Shaping a minibinder for cytochrome c

The starting design is a 65-residue minibinder with three helices, set against a patch of loops on a cytochrome c from Bacteroidota. Every structure and effect described here comes from computer prediction, not measurement.

Target sequence: MTRNTCIFLLTSLFMMAGVAESCKETPYTQGKILYENFCENCHMRDGSGLEGLIPPLAGADFLKHNPEKIPCIIRKGLNEPIVVNGQTYDQEMSAVPNLSDFEITNVINYINSAWGNDYGYVKLEDVRRALEACPLYE

Starting design: QELERNKGNMINYLLIKFDKAKKEGKPLFPSSEAFYKVLKKYAKKYKMTKEEQELIIKAYKESIQ

Co-folded model of the target and the binder:
């Protein structure tokens, strides 16, 4: 039923070509959608960033070695220099608005497994613990 | 299509950053060589038109005056 229904609709419109691909589950699908909506505008679809200005997320030693810092960077932004793959990045990153703890966890797990990354799985409770410890500037 | 959206986002990011660099007197790139190297890389990656590249170059040149 599902296969024939997809093929039938494709003969009418090209819209169903995407449906055939979307029938396959990919790891961290919600995290990928969140990345596309909130992160891709700056870090790019392939996680490459912009050399010298926006740090890469793909193949990024900072993310691999500092997993505890990532939830706060997403929630609060980043306004201090960091070093990624030997290069200093000192441009400010704005906080990502209105992501829940769960959504932050999903986008991190997508990033950690995308583009050949293997940074490991993070749990919701670990993300919540990191977010509770975020610095307050006041 | 997604490549086109990322191209637009990068162009807009650079224009905003060059304007900020001009206003603050803090060059975004350490040299023109560094800027043109980055522009060449991403113009090729995103298949930028000459018009798009010239827009970025104009903003860069204004930011270092």
């Amino acid at each position: 039923m599902t296969r024939n229904t997809c093929i039938f609709l494709l003969t009418s419109l090209f819209m169903m070509a995407g449906v055939a691909e979307s029938c396959k589950e990919t790891p961290y699908t919600q995290g990928k959608i969140l990345y596309e909506n909130f992160c891709e505008n700056c870090h790019m679809r392939d996680g490459s960033g912009l050399e010298g200005l926006i740090p890469p997320l793909a193949g990024a030693d900072f993310l691999k070695h500092n997993p505890e810092k990532i939830p706060c960077i997403i929630r609060k932004g980043l306004n201090e220099p960091i070093v990624v793959n030997g290069q200093t990045y000192d441009q400010e990153m704005s906080a990502v608005p209105n992501l829940s703890d769960f959504e932050i966890t999903n986008v991190i797990n997508y990033i950690n497994s995308a583009w050949g990354n293997d940074y490991g799985y993070v749990k919701l409770e670990d993300v919540r613990r990191a977010l509770e410890a975020c610095p307050l500037y006041e | 299509q997604e490549l086109e959206r990322n191209k637009g986002n990068m162009i807009n990011y650079l224009l905003i950053k060059f304007d900020k660099a001009k206003k603050e007197g803090k060059p975004l790139f350490p040299s023109s060589e560094a800027f043109y190297k980055v522009l060449k890389k991403y113009a090729k990656k995103y298949k930028m038109t000459k018009e798009e590249q010239e827009l970025i170059i104009k903003a860069y040149k204004e930011s270092i005056q």

The binder's first helix supplies most of the interface. Its Met10, Tyr13 and Leu14, with Leu28 and Phe29 in the following loop and Tyr42 in the second helix, cover a nonpolar patch formed by target Met44, Leu50, Leu53 and Ile54. Polar contacts surround it: binder Asn6, Asn9 and Lys17 make hydrogen bonds, while Glu2, Arg5, Lys41 and Lys45 form salt bridges.

Each trial changes the current lead, meaning the best binder so far, beginning with this design.

1. Should Asn9→Tyr, Leu14→Tyr, Leu28→Thr and Phe29→Leu go forward together? Result: No; they are predicted to undermine binding. In the current lead, Asn9 hydrogen-bonds to target Asn41, Leu14 rests on target Leu50, and Leu28 and Phe29 meet target Leu53. The variant has no reliable placement on the target. Disturbed packing around these leucines is a possible cause, but no single change can be blamed.

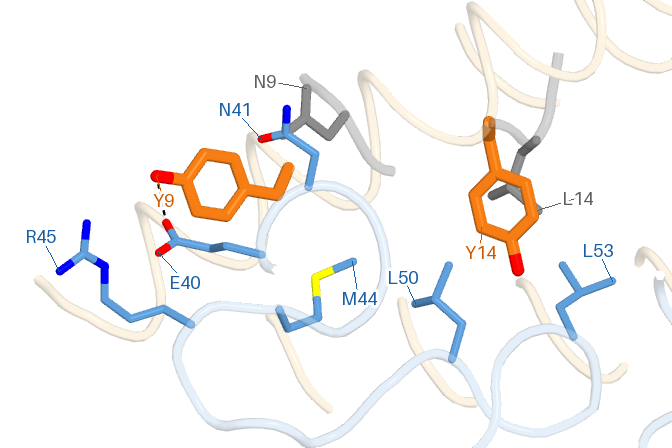
Asn9→Tyr and Leu14→Tyr, with old side chains in gray, new ones in orange, and target residues including Asn41, Leu50 and Leu53 in blue. Only one of the repeated predictions is pictured each time, with dashes for its possible hydrogen bonds; some don't hold up in repeat predictions, and the text doesn't count them.

2. Compare the variant carrying Lys17→Glu, Tyr46→Phe, Ile57→Glu and Ile64→Thr with the current lead: which binds more tightly? Result: The current lead is predicted to. Its Lys17 hydrogen-bonds to target Gln91, and its Tyr46 grazes target Met44. The two isoleucines, in the third helix, make no lasting target contact, so their polar replacements might act through the binder's fold. How the variant sits is uncertain.

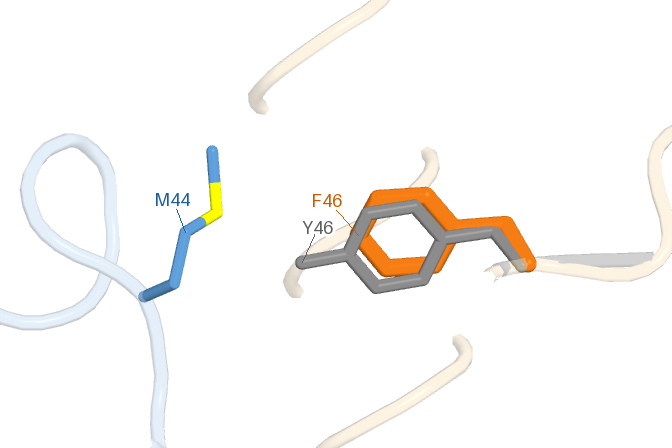
Tyr46→Phe near target Met44, with the variant overlaid on the earlier design's pose.

3. Is Met10→Arg an upgrade over the current lead? Result: No, it is a predicted downgrade. Binder Met10 lies against target Met44 and Leu50. Arginine is also long and flexible, but its charge is probably costly to bury between nonpolar side chains. The variant's own contacts cannot be assigned with confidence.

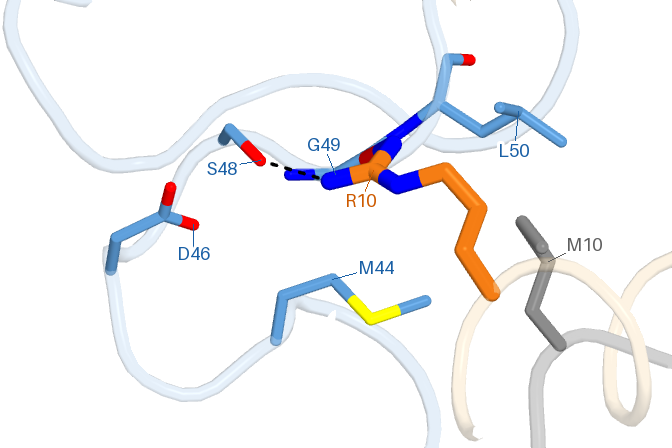
Met10→Arg beside target Met44, Asp46 and Leu50.

4. Should Asn6→Leu, Lys17→Phe, Phe29→Leu and Tyr42→Phe be adopted? Result: No; they seem to weaken predicted binding. Binder Asn6 hydrogen-bonds to target Glu40 and the Arg45 backbone, Lys17 to target Gln91, and Tyr42 to the backbone of target Glu51. None of the replacement side chains can make such bonds, and binder Phe29, against target Leu53, also shrinks. Any of these losses could matter, and no clear binding arrangement emerges.

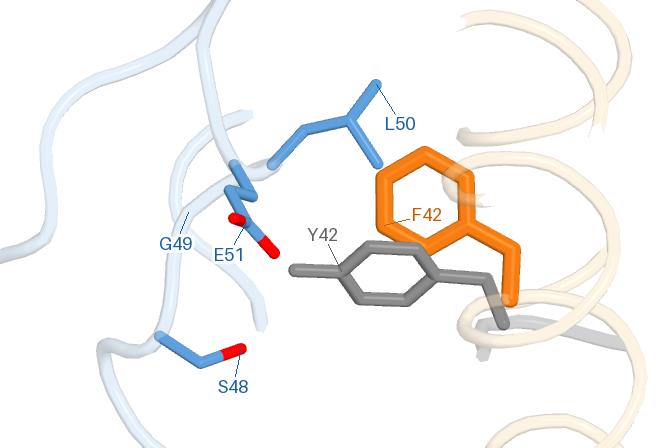
Tyr42→Phe near target Leu50 and Glu51, with the variant superimposed on the earlier design's pose.

5. Which binds more tightly, the current lead or a variant with Glu2→Gln, Arg5→Gln, Tyr13→Phe and Lys41→Glu? Result: The prediction favors the current lead. Its Glu2, Arg5 and Lys41 form salt bridges with target Arg45, Glu40 and Glu51, respectively. The changes neutralize two of those binder charges and reverse the third, while removing the hydroxyl from Tyr13 on the nonpolar patch. Repulsion from target Glu51 may contribute, though the variant's position is unresolved.

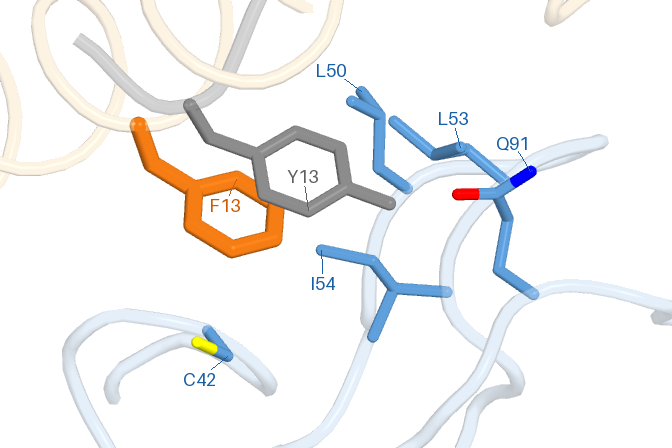
Tyr13→Phe among target Leu50, Leu53, Ile54 and Gln91.

6. Does Leu14→Ala improve on the current lead? Result: No, modelled binding is a step down. Binder Leu14, in the first helix, touches target Leu50. Alanine suits a helix, but its single methyl group probably leaves a gap, either at the interface or among neighboring binder side chains. The variant yields no dependable complex in which to check this.

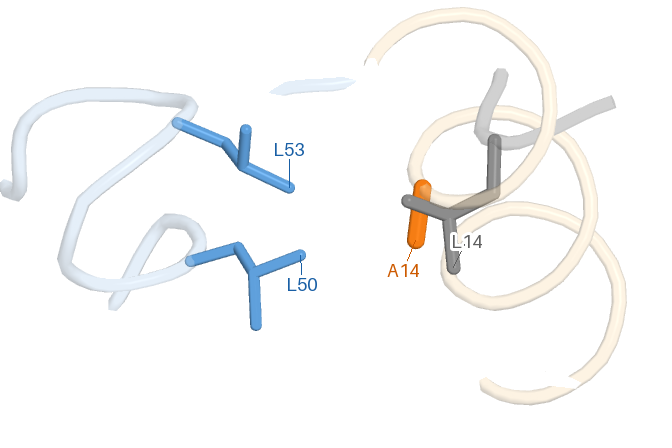
Leu14→Ala beside target Leu50 and Leu53.

7. Should Asn6→Ile, Tyr13→Glu, Lys17→Ala and Tyr42→Leu be kept? Result: No; they are expected to impair binding. Binder Tyr13 spreads its ring over target Leu50, Leu53 and Ile54, an unfavorable setting for a charged glutamate. The other changes remove polar groups at positions that hydrogen-bond to target Glu40, Arg45, Gln91 and Glu51. The variant cannot be placed reliably, and the individual costs cannot be separated.

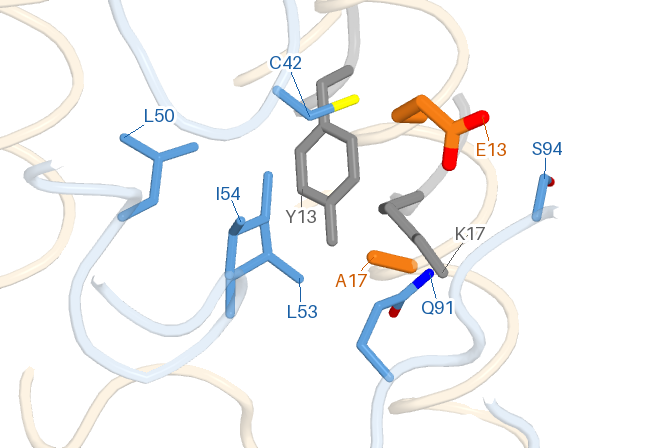
Tyr13→Glu and Lys17→Ala with target Leu50, Leu53, Ile54 and Gln91.

8. Set Met10→Ser against the current lead: which holds the target more tightly? Result: The current lead does, by prediction. Serine puts a small polar group where binder Met10 meets target Met44 and Leu50. Its contacts are uncertain, but a likely problem is that it gives up nonpolar packing with nothing to compensate.

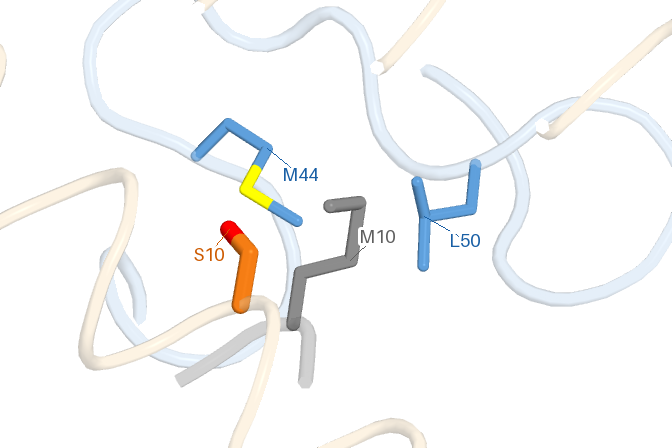
Met10→Ser next to target Met44 and Leu50.

9. Is Lys17→Gln an upgrade for binding? Result: No, it is predicted to be a sideways move, and the current lead stays. Binder Lys17 donates a hydrogen bond to target Gln91. Glutamine could do likewise, although the modelled complex is too uncertain to show it. The outcome suggests that a positive charge is not essential here.

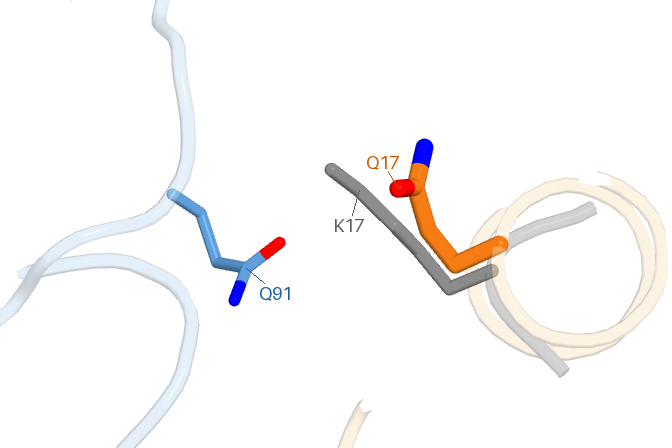
Lys17→Gln near target Gln91.

10. Should Asn6→Arg go forward? Result: No; computed binding weakens. Binder Asn6 fits against target Met44 and Arg45, hydrogen-bonding to target Glu40 and the Arg45 backbone. Arginine may be too long for that arrangement, and would bring a positive charge close to target Arg45. No trustworthy placement is found for the variant.

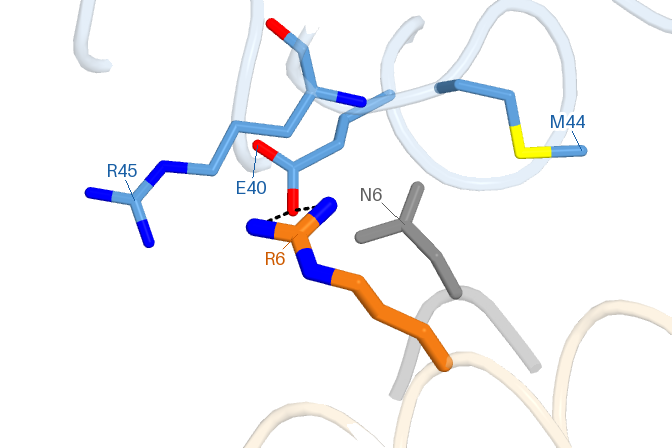
Asn6→Arg among target Glu40, Met44 and Arg45.

11. Compare Asn9→Tyr alone with the current lead: which binds more tightly? Result: The variant, by a wide predicted margin, and it becomes the current lead. Where binder Asn9 contacts only target Asn41, Tyr9 lies across target Glu40, Asn41 and Met44, and its hydrogen bond goes to Glu40 instead of Asn41. Binder Lys41 also gains packing against target Glu51. The broader coverage apparently outweighs several costs: binder Met10 loses contact with target Met44, binder Glu2 and Lys45 lose their salt bridges, and Glu2 ends up near the like charge of target Asp46. In trial 1, the accompanying changes evidently mask this benefit.

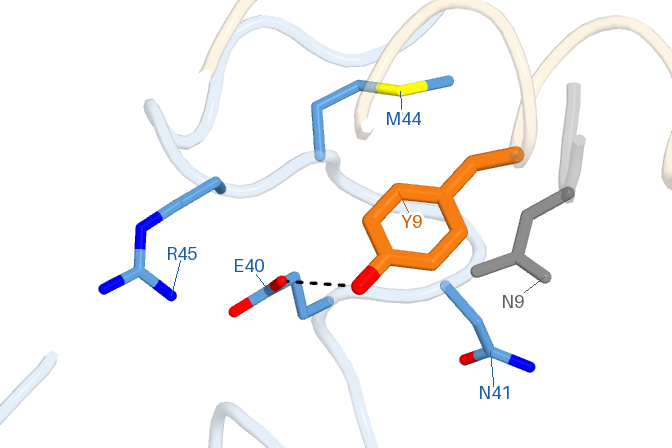
Asn9→Tyr with target Glu40, Asn41, Met44 and Arg45.

12. Are Glu2→Asp, Tyr9→His, Lys17→Met and Leu28→Glu together an upgrade? Result: No, they are a large predicted downgrade. Histidine's smaller ring may not match the reach of binder Tyr9 over target Glu40, Asn41 and Met44, while Glu28 brings charge to a position facing target Leu53. The contacts of binder Glu2 with target Arg45 and Lys17 with target Gln91 are also at risk. With the variant's placement unclear, these remain possibilities.

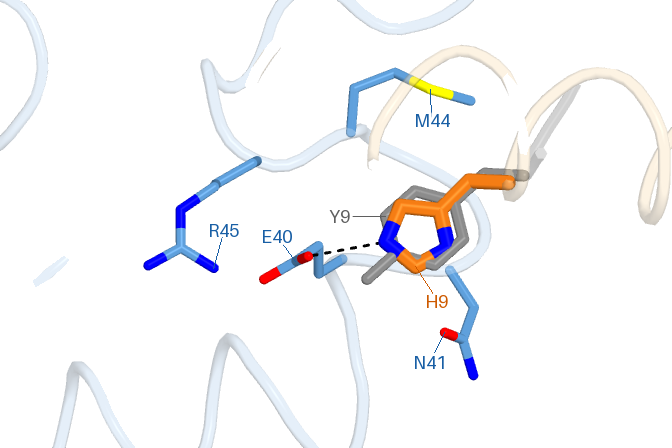
Tyr9→His beside target Glu40, Asn41 and Met44.

13. Should Tyr42→Asn be adopted? Result: No; predicted binding falls sharply. From the second helix, binder Tyr42 presses against target Leu50 and Glu51 and hydrogen-bonds to the Glu51 backbone. Asparagine can form hydrogen bonds too, but probably lacks the length and surface to do both jobs. The variant has no well-defined position on the target.

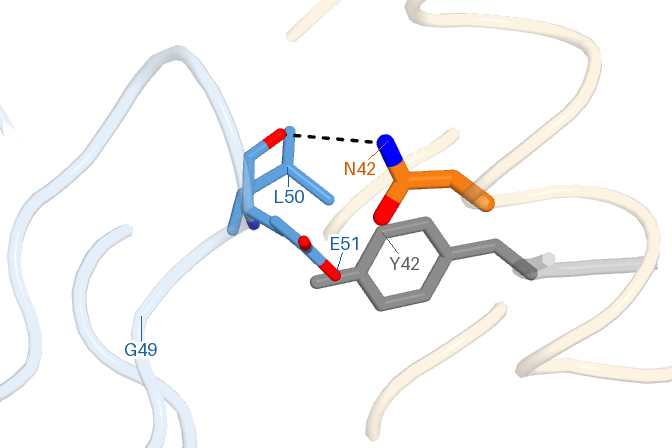
Tyr42→Asn near target Gly49, Leu50 and Glu51.

14. Which binds more tightly, a variant with Tyr9→Asp, Met10→Phe, Leu28→Pro and Thr49→Ser, or the current lead? Result: The current lead is predicted to, by far. Asp9 trades a broad ring for a negative charge near target Glu40, a plausible penalty. Binder Met10 and Leu28 rest on target Leu50 and Leu53, respectively, so reshaping them may add to it; Thr49 has no regular target partner. The new contacts are too uncertain to apportion blame.

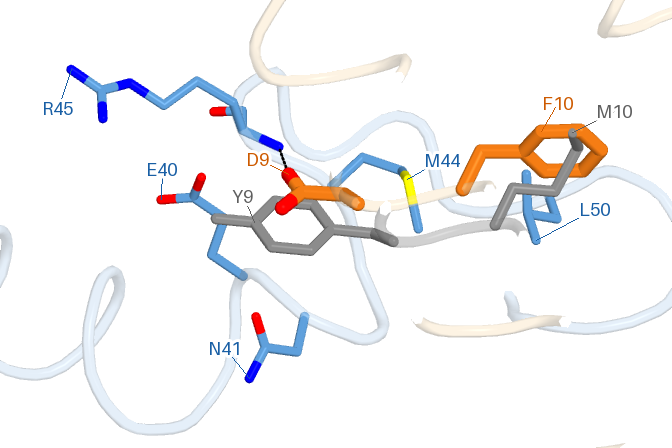
Tyr9→Asp and Met10→Phe with target Glu40, Asn41, Met44 and Leu50.

15. Is Arg5→Thr an upgrade over the current lead? Result: Yes, it is a predicted upgrade, and it is carried forward. Binder Arg5 forms a salt bridge with target Glu40, but also lies against the positively charged target Arg45. The small, neutral Thr5 only brushes both. Relief from repulsion or crowding seems to be worth more than the salt bridge.

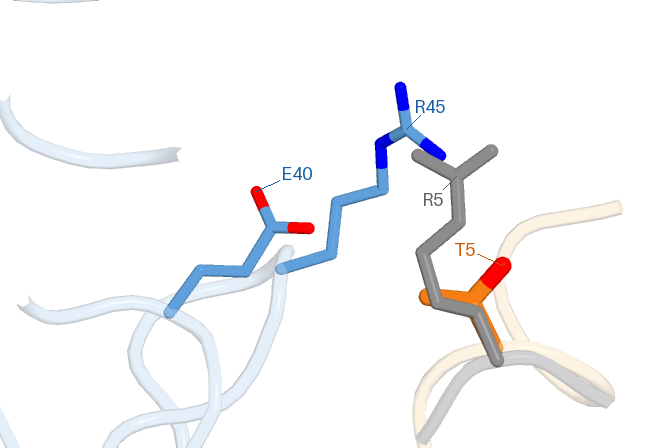
Arg5→Thr beside target Glu40 and Arg45.

16. Should Glu2→Pro, Tyr13→Phe, Lys20→Glu and Lys45→Arg be kept? Result: No; they are expected to undermine binding severely. Binder Glu2 leans on target Arg45, and Tyr13 covers target Leu50, Leu53 and Ile54. Binder Lys20 only skims target Glu92, as Lys45 does target Asp46 and Ser48. The variant's arrangement is unresolved. Tyr13→Phe also appears in trial 5, so the hydroxyl may matter, but neither trial isolates it.

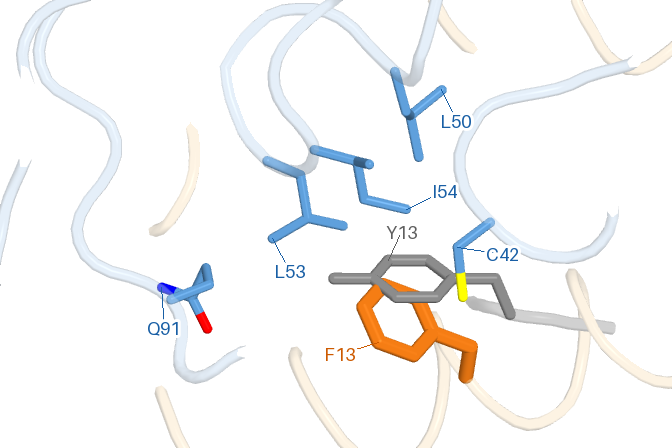
Tyr13→Phe with target Cys42, Leu50, Leu53, Ile54 and Gln91.

17. Compare Met48→Phe with the current lead: which is the tighter binder? Result: The current lead, by a large computed margin. Binder Met48 sits in the loop after the second helix and makes no sustained contact with the target, and the variant cannot be positioned with confidence. The contacts do not explain this result.

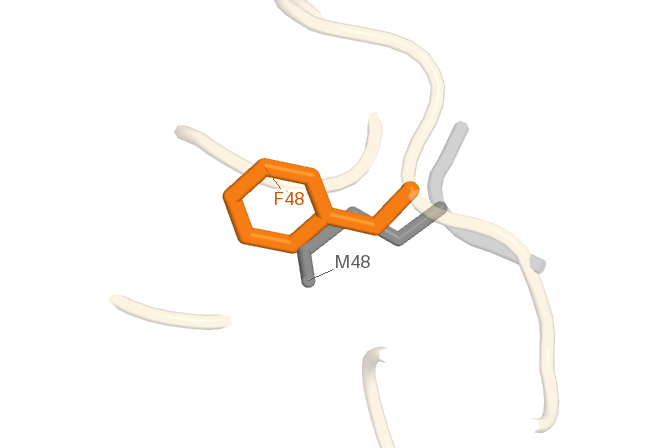
Met48→Phe, with no target residue close enough to be drawn.

18. Do Gly8→Gln, Met10→Ala, Val38→Phe and Lys47→Leu amount to an upgrade? Result: Yes, predicted binding improves, and all four enter the current lead. Binder Val38 scarcely reaches target Glu51, whereas Phe38 settles against target Leu50 and Leu53. Binder Ala10 still touches target Leu50, though Leu14 no longer does, and positions 8 and 47 have no stable target contact before or after. The new ring may compensate for a smaller, still nonpolar residue at position 10, but no change can be credited alone.

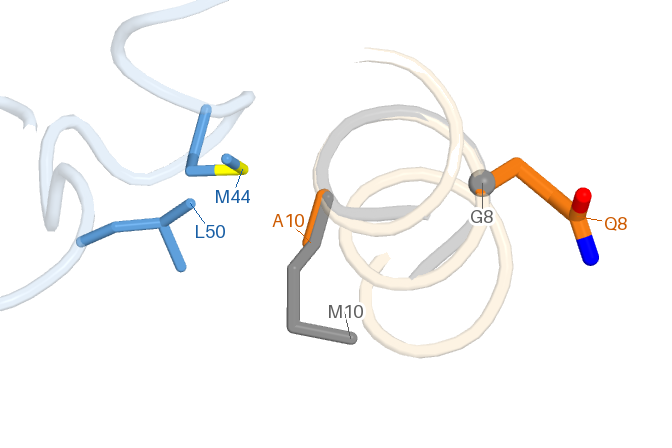
Met10→Ala and Gly8→Gln, shown with target Met44 and Leu50.

19. Should Gln1→Asn, Leu39→Phe, Lys40→Glu and Met48→Phe be adopted? Result: Yes; they seem to boost predicted binding, and all four are kept. Binder Gln1 makes glancing contact with target Arg45, but none of the four new side chains steadily engages the target, so the contacts leave the gain unexplained. Met48→Phe is very costly alone in trial 17, which suggests that its effect depends on the rest of the binder.

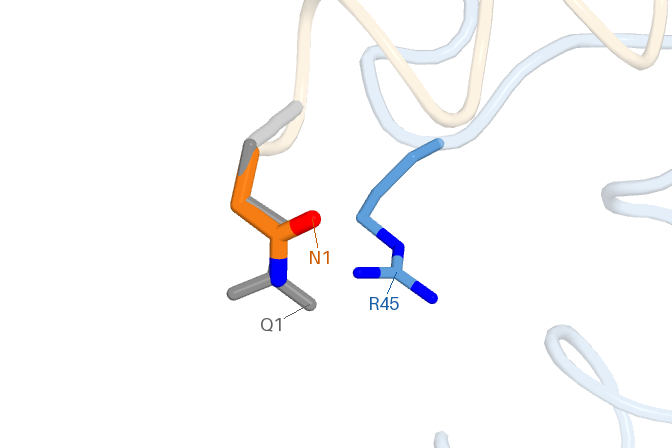
Gln1→Asn near target Arg45.

The design from trial 19 is the best overall. It combines the changes from trials 11, 15, 18 and 19, has a confidently modelled interface, and is predicted to bind far better than the starting design.

Final design: NELETNKQYAINYLLIKFDKAKKEGKPLFPSSEAFYKFFEKYAKKYLFTKEEQELIIKAYKESIQ

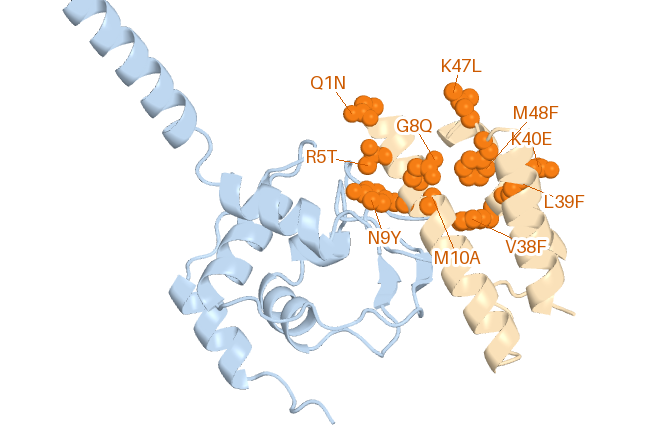
The whole final complex, with the target in pale blue, the binder in pale orange, and side chains that differ from the start as orange spheres.

What does this target want from a binder? The predictions favor aromatic and nonpolar cover for target Leu50, Leu53 and Ile54, supplied here by binder Tyr13, Phe38, Tyr42, Leu28 and Ala10. The strongest single-change evidence supports Tyr9 and Tyr42, which each pair broad packing with a hydrogen bond, to target Glu40 and the target Glu51 backbone, respectively.

Around the edge, they favor compact, neutral side chains near target Arg45: threonine at binder position 5 and asparagine at 6. In the final design, Asn6 hydrogen-bonds to target Asp46 and the Arg45 backbone. Binder Lys41 keeps its salt bridge with target Glu51, and Lys17 its hydrogen bond to target Gln91, although glutamine at 17 fares about as well. The other starting salt bridges appear dispensable.

The predictions disfavor arginine at binder positions 5, 6 and 10, serine at 10, and asparagine in place of Tyr42. They also disfavor trimming nonpolar contact with nothing added in return, as in Leu14→Ala; alanine at 10 is supported only within the group that includes Phe38. Changes away from the interface, such as Met48→Phe, need to be judged in the sequence that will carry them.